Mutating a minibinder against a Zavarzinia cyclic nucleotide-binding protein

The starting design is a helical minibinder of 94 residues that lays its first and third helices against a cyclic nucleotide-binding protein from Zavarzinia. Every structure and outcome here comes from a model's prediction of the interface, with nothing measured at the bench.

Target: MSLSEDAATLAGVPLFQGVDPARLKLIAFAAERQTVPAGTLLVRQGEAGDAVYVVLSGEASALVDAADGSTIRVGGVPAGTLFGEVALLADVPRTATVKADTEVAVLRLDADLFFDLVQEFPGVGIAVMRELARRLDRSTALLRDRR

Starting design: PPPSAARRRIFRRYRRRVFRFFLRLLNAGDGANPEAIFAEFPAEVIAELRRSPAISDEDVEAFRKRLREYLSFFELYLVFRPEARARRRRRRRR

Predicted structure:
Amino acid sequence: MSLSEDAATLAGVPLFQGVDPARLKLIAFAAERQTVPAGTLLVRQGEAGDAVYVVLSGEASALVDAADGSTIRVGGVPAGTLFGEVALLADVPRTATVKADTEVAVLRLDADLFFDLVQEFPGVGIAVMRELARRLDRSTALLRDRR
Amino acid sequence: PPPSAARRRIFRRYRRRVFRFFLRLLNAGDGANPEAIFAEFPAEVIAELRRSPAISDEDVEAFRKRLREYLSFFELYLVFRPEARARRRRRRRR
């Protein structure tokens, strides 16, 4: 039953809004399910990105290393959250570390699968473009405010 | 033992191949014969996996179990998809 449960979790991810059940279950099949213990770093800031992840269960934190050597928690990464897409979309190193706070199960979508989804599912491609536009708008506003 | 990175890459390749195959069937119009393709494709993929030197029999059976879970869903989808329902309604009315 894990494939059906994984597909139900994907249905709740904004990136997959409007994707029908048959295609969600196929995405869940193609992804790699991983379960990791608490304390595991799912992705590490500064490393090359080769996948995106969807949290199926458990809780994780996004962490950023500041220039002074301190580590800042910048947000939670609960079940239903997609992460890791920035590195693939922008072709940049990981922008944050994602650490499991509990035992965490994820679906891992490698780069090839992720870009297949962007190409083959119009809604996914639009959702990616909207997210990039929102980030650009936020970054532009912050630069104007920092004058 | 063989590197886990190589084994992971092989499985990702075959999972992606299965993904692209079934996505094509889901997107197909009236002319597709998915039942004939369905009967042949899983056996071909399993046979190719079994020939891979980095893949154990346990790995093949785990992959087959996961594929079977999807195939059980997909068989029901083929029976109840809109095109199949339309053809069954035509036959009943005739």
């Amino acid at each position: 039953m894990s494939l059906s449960e994984d597909a139900a979790t994907l249905a709740g991810v904004p990136l997959f809004q409007g994707v029908d059940p048959a295609r969600l279950k196929l995405i869940a099949f193609a992804a790699e399910r991983q379960t990791v213990p608490a304390g595991t770093l799912l992705v590490r800031q500064g490393e090359a990105g080769d996948a995106v992840y969807v949290v199926l269960s458990g809780e994780a934190s996004a962490l950023v290393d500041a220039a002074d050597g301190s580590t800042i928690r910048v947000g939670g990464v609960p079940a239903g959250t997609l992460f890791g897409e920035v590195a693939l979309l922008a072709d940049v190193p990981r922008t944050a570390t994602v650490k499991a706070d509990t035992e965490v199960a994820v679906l891992r979508l490698d780069a090839d699968l992720f870009f297949d989804l962007v190409q083959e599912f119009p809604g996914v491609g639009i959702a990616v473009m909207r997210e990039l536009a929102r980030r650009l708008d936020r970054s532009t506003a912050l630069l104007r405010d920092r004058r | 033992p063989p590197p886990s990175a190589a084994r992971r890459r092989i499985f990702r390749r075959y999972r992606r191949r299965v993904f692209r195959f079934f996505l094509r069937l889901l997107n197909a119009g009236d002319g597709a014969n998915p039942e004939a393709i369905f009967a042949e494709f899983p056996a071909e993929v399993i046979a190719e996996l079994r020939r891979s030197p980095a893949i154990s029999d346990e790995d093949v059976e785990a992959f087959r179990k996961r594929l079977r879970e999807y195939l059980s869903f997909f068989e029901l989808y083929l029976v109840f998809r809109p095109e199949a329902r339309a053809r069954r309604r035509r036959r009943r009315r005739r």

Helix 1 brings hydrophobic side chains to a patch around the target's Leu26, Ala30 and Leu113, and arginines to the target's Glu32, Asp112 and Asp116. Helix 3 runs past the target's Phe29, Lys25 and Leu3. All mutations are in the binder, and each variant is built on the running best and compared with it.

The first variant changes arginine 15 to glutamate, valine 18 to aspartate, leucine 67 to valine and phenylalanine 73 to methionine. Computed binding goes down sharply, and the model cannot place the binder reliably. Arg15 had a salt bridge to the target's Glu32, Val18 and Leu67 touched its Phe29, and Phe73 met its Ala22 and Lys25. New acids beside a carboxylate and an aromatic ring are plausible culprits, though the mutations cannot be separated.

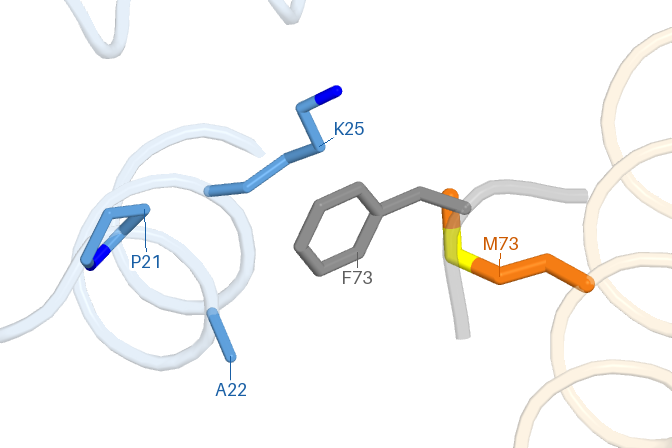
Phenylalanine 73 to methionine, laid onto the earlier pose near the target's Pro21, Ala22 and Lys25, with the old side chain gray, the new one orange and target residues blue. Dashes in these pictures mark polar contacts in a single prediction; the text follows the consensus of the predictions, so the two can differ.

With leucine 67 to phenylalanine, computed binding goes down. The leucine rested against the target's Phe29, but the new ring finds no lasting contact. The binder shifts, gaining some contacts while its Phe63 leaves Phe29 and its Arg15 leaves the target's Ala30. The ring is probably too bulky here.

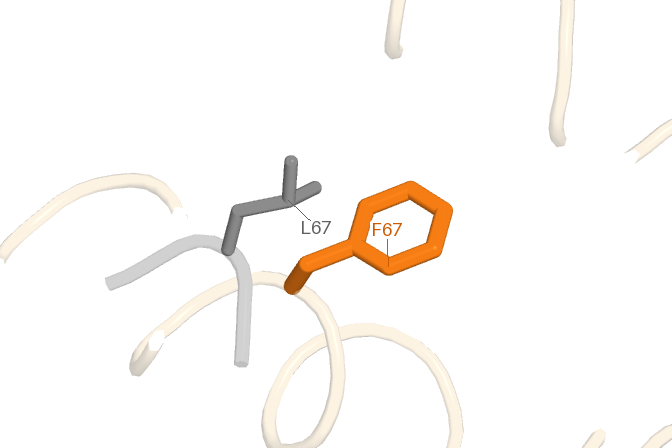
Leucine 67 to phenylalanine, with the old binder laid onto the new pose and no target residue near enough to draw.

Changing glutamate 69 to phenylalanine sends computed binding far down and leaves the placement uncertain. Glu69 touched the target's Leu3 and hydrogen-bonded to its backbone. A phenyl ring cannot replace that bond, which may anchor this edge of the interface.

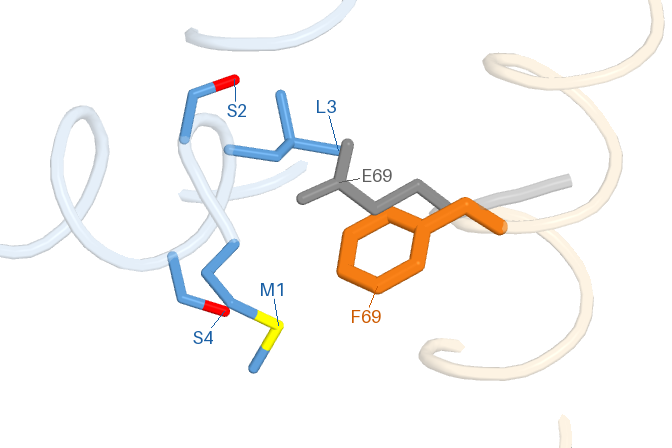
Glutamate 69 to phenylalanine, laid onto the earlier pose beside the target's Met1, Ser2, Leu3 and Ser4.

Next is leucine 23 to glutamate, and computed binding goes down steeply, with no dependable arrangement. The leucine lay against the target's Arg23, Glu120 and Phe121. A carboxylate there would probably lose the nonpolar contact and repel Glu120, despite the nearby arginine.

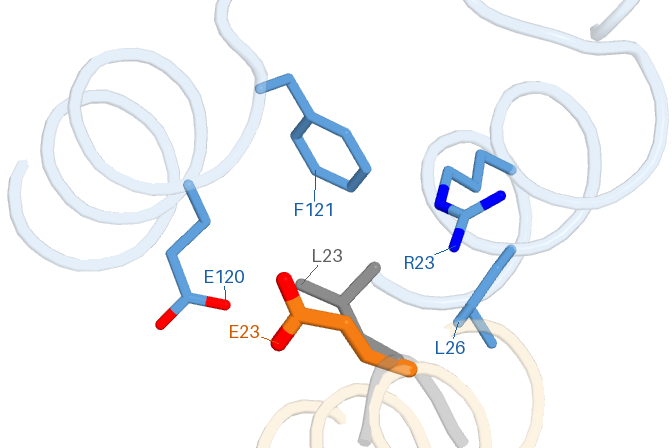
Leucine 23 to glutamate among the target's Arg23, Leu26, Glu120 and Phe121.

For phenylalanine 22 to methionine, computed binding goes down. Both side chains touch the target's Leu26, so the contacts alone do not explain it. Perhaps the rigid ring fills the space better than a flexible chain.

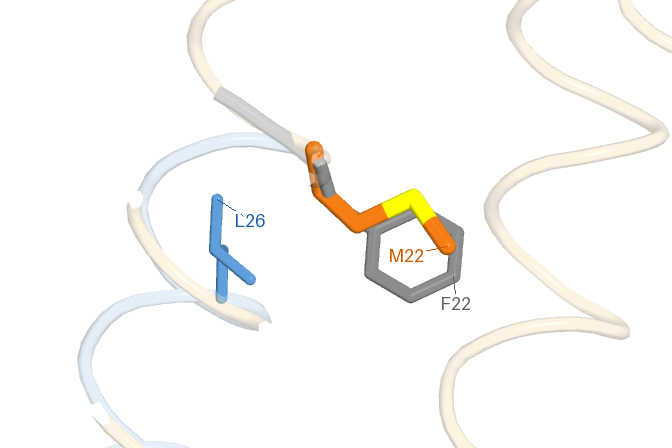
Phenylalanine 22 to methionine beside the target's Leu26.

Another variant combines arginine 12 to glutamate, leucine 26 to tyrosine, leucine 67 to valine and tyrosine 77 to leucine. Computed binding goes down a long way, and no clear pose emerges. Arg12 paired with the target's Glu32 and lay near its Asp110, so an acid could be repelled. The other mutations resize side chains that met the target's Ala22, Arg23 and Phe29, and any could contribute.

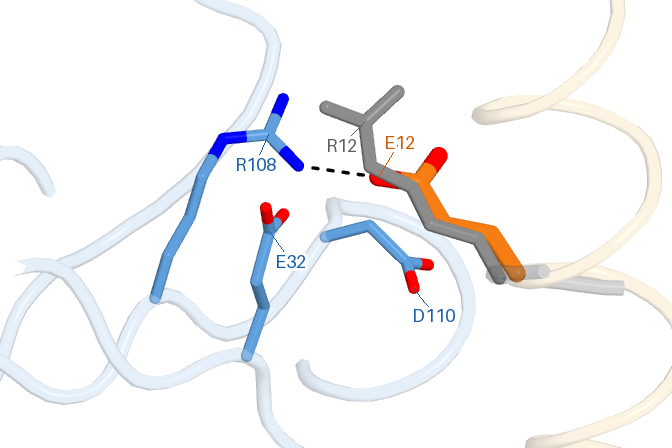
Arginine 12 to glutamate near the target's Glu32, Arg108 and Asp110.

Arginine 16 to phenylalanine, valine 18 to isoleucine, phenylalanine 19 to arginine and arginine 20 to lysine together take computed binding sharply down. The docking becomes uncertain. Phe19 sat among the target's Leu26, Ile27, Ala30, Leu113, Leu117 and Phe121, where burying a charge should be costly. Arg16's salt bridges to the target's Asp112 and Asp116 also go, so the cause may be shared.

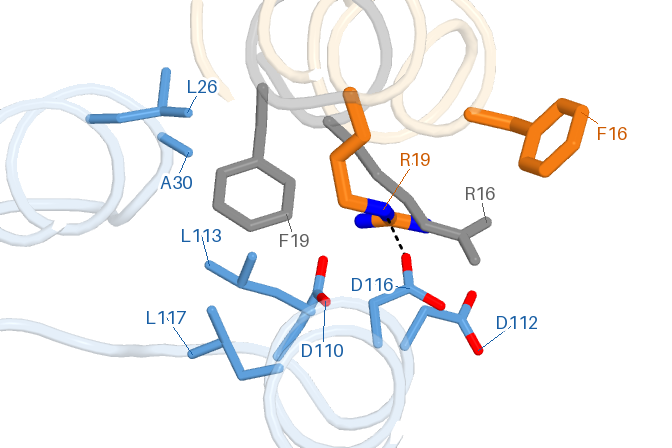
Phenylalanine 19 to arginine and arginine 16 to phenylalanine, with the target's Leu26, Ala30, Asp110, Asp112, Leu113, Asp116 and Leu117.

When arginine 16 goes to asparagine, phenylalanine 22 to tyrosine, leucine 23 to arginine and phenylalanine 73 to alanine, computed binding goes down heavily, without a trustworthy pose. The set removes salt bridges, adds a hydroxyl near the target's Leu26, puts a positive charge by its Arg23 and strips a ring from its Lys25. No single cause can be picked out.

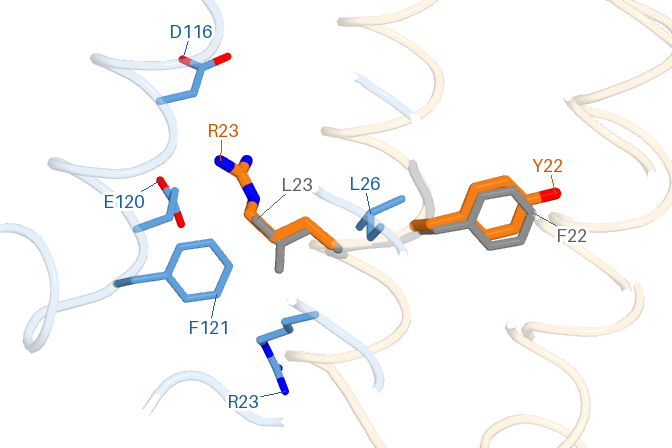
Leucine 23 to arginine and phenylalanine 22 to tyrosine, with the target's Arg23, Leu26, Asp116, Glu120 and Phe121.

Phenylalanine 22 to tryptophan drives computed binding far down, and the model cannot settle on a complex. The larger indole may not fit where phenylalanine met the target's Leu26. Taken with the methionine result, this suggests that shape matters here as well as hydrophobicity.

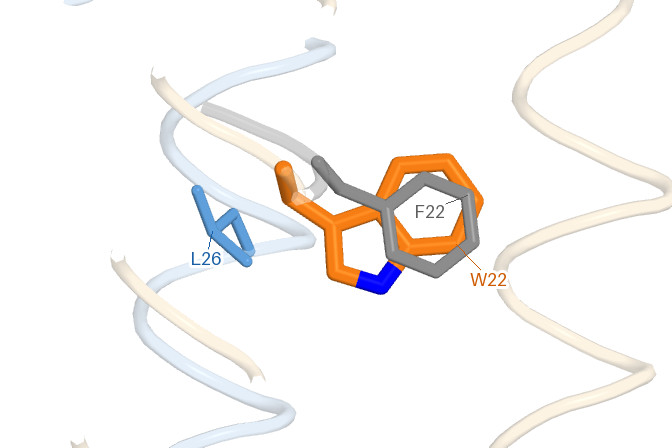
Phenylalanine 22 to tryptophan beside the target's Leu26.

With leucine 23 to methionine, computed binding stays about level. Methionine keeps the leucine's contacts and also reaches the target's Leu26. The binder's Arg12 gains a salt bridge to the target's Asp110, and its Asn27 a hydrogen bond to the target's Glu120. The site seems to accept either nonpolar chain, and the starting design remains the running best.

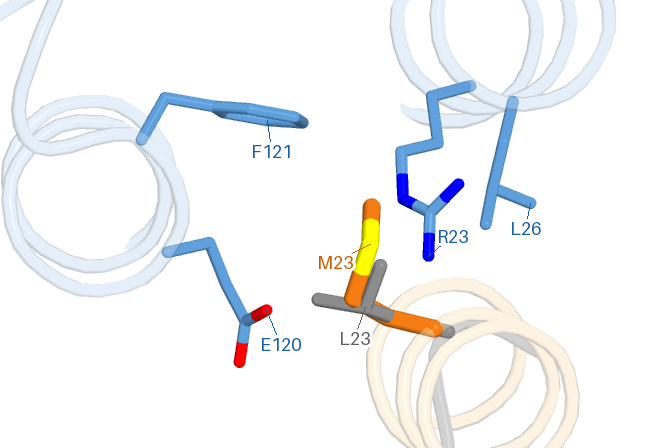
Leucine 23 to methionine among the target's Arg23, Leu26, Glu120 and Phe121.

After serine 52 to glutamate, computed binding goes up, making this the running best. Neither side chain at this loop position holds a contact with the target, so the effect is presumably indirect. The binder's Arg12 bridges to the target's Asp110 and its Phe73 reaches the target's Pro21, while its Arg66 loses hydrogen bonds to the backbone of the target's Phe29 and Ala31. These exchanges do not clearly explain the gain.

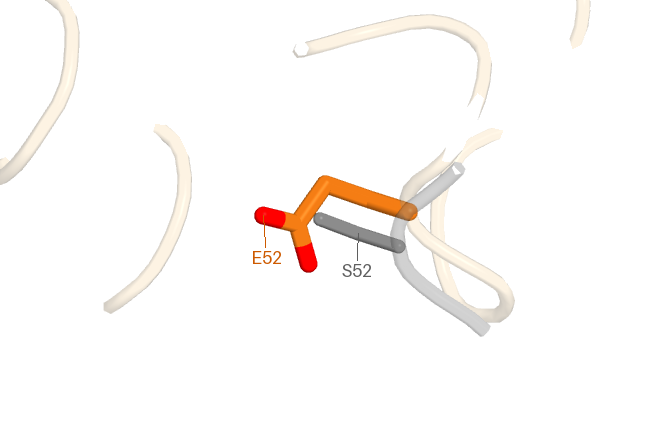
Serine 52 to glutamate, with no target residue near enough to draw.

On that background, phenylalanine 19 to asparagine takes computed binding steeply down, and the pose is no longer reliable. The ring touched the target's Leu26, Ile27, Ala30, Leu113 and Leu117. A small polar amide would leave that hydrophobic patch poorly covered, which fits the earlier variant carrying arginine here.

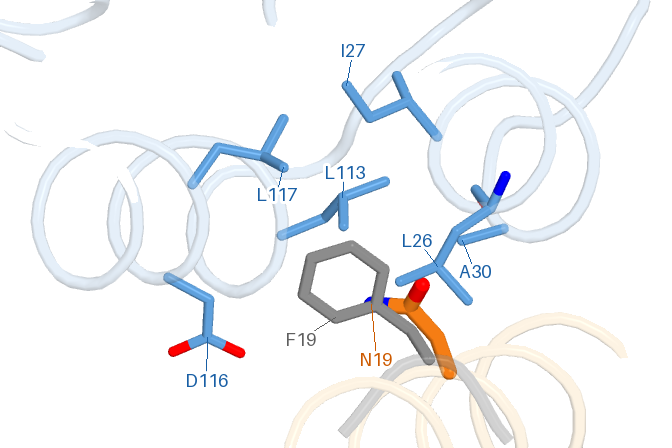
Phenylalanine 19 to asparagine, with the target's Leu26, Ile27, Ala30, Leu113, Asp116 and Leu117.

The next variant has arginine 12 to serine, valine 18 to isoleucine, arginine 20 to methionine and leucine 26 to valine. Computed binding goes down markedly, with the binder's position unresolved. Salt bridges to the target's Asp110 and Asp116 are removed, and branched side chains are reshaped beside its Phe29 and Ala22. The loss belongs to the set as a whole.

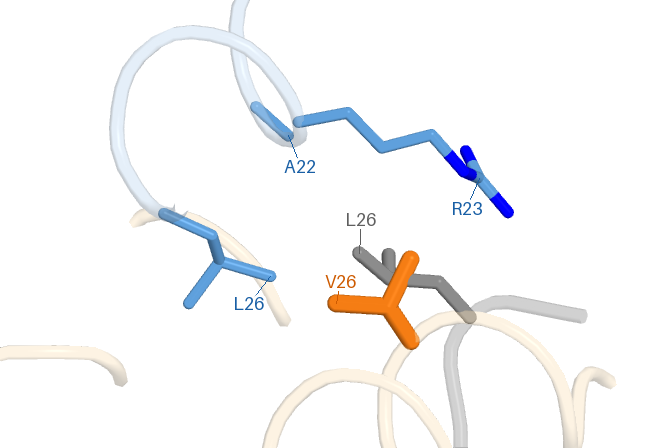
Leucine 26 to valine near the target's Ala22, Arg23 and Leu26.

Leucine 26 to methionine moves computed binding up, and it joins Glu52 in the running best. Methionine keeps the contacts with the target's Ala22 and Arg23, including the backbone hydrogen bond to Arg23, and adds the target's Leu26. Its longer, unbranched chain probably supplies the reach. The binder's Arg66 regains its bond to the backbone of the target's Phe29, while its Phe73 leaves the target's Pro21.

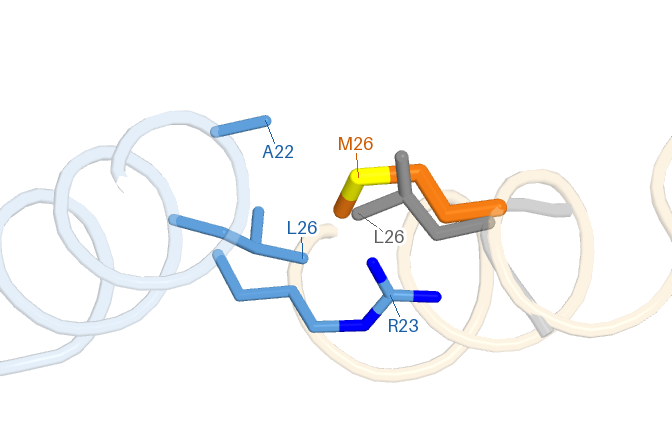
Leucine 26 to methionine near the target's Ala22, Arg23 and Leu26.

Then come arginine 16 to leucine, leucine 23 to methionine, phenylalanine 73 to histidine and arginine 90 to glycine. Computed binding goes up, and all four are kept. Leu16 gives up the salt bridges but still touches the target's Asp112 and adds its Leu113. Met23 again reaches the target's Leu26, His73 trades the target's Ala22 for its Leu3 while keeping Lys25, and position 90 stays clear of the target. The binder's Asn27 again bonds to the target's Glu120. Met23 alone made little difference earlier, and none of the four can be credited individually.

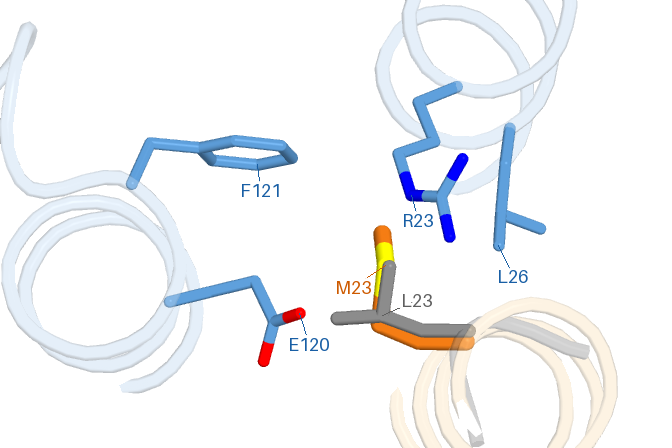
Leucine 23 to methionine in the combined variant, with the target's Arg23, Leu26, Glu120 and Phe121.

This is the best design overall, carrying Leu16, Met23, Met26, Glu52, His73 and Gly90. Its computed binding is far above that of the start, and its interface is confidently predicted.

Final design: PPPSAARRRIFRRYRLRVFRFFMRLMNAGDGANPEAIFAEFPAEVIAELRREPAISDEDVEAFRKRLREYLSHFELYLVFRPEARARRRGRRRR

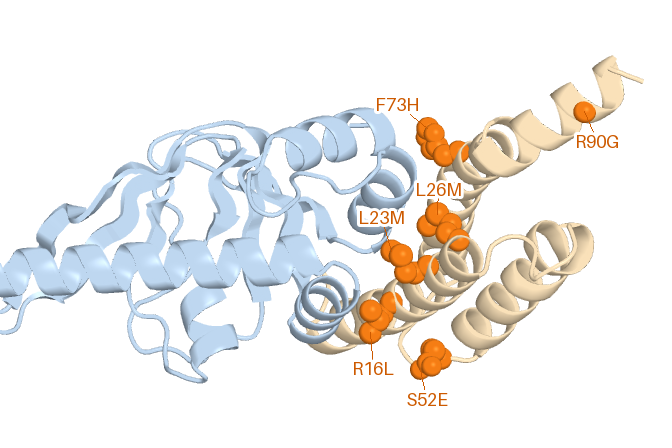
The final complex, with the target pale blue, the binder pale orange and side chains that differ from the start as orange spheres.

The predictions favor a hydrophobic center on the binder's helix 1: phenylalanine at 19 and 22, leucine or methionine at 23, and methionine at 26, all around the target's Leu26. On helix 3 they favor leucine at 67 against the target's Phe29 and glutamate at 69 for the backbone of its Leu3. The best design retains Arg12, Arg15 and Arg20 toward the target's acidic edge, though none was tested alone, and it does without Arg16. What they disfavor is a small polar residue at 19, an acid at 23, a flexible chain or larger ring at 22, and phenylalanine at 67 or 69.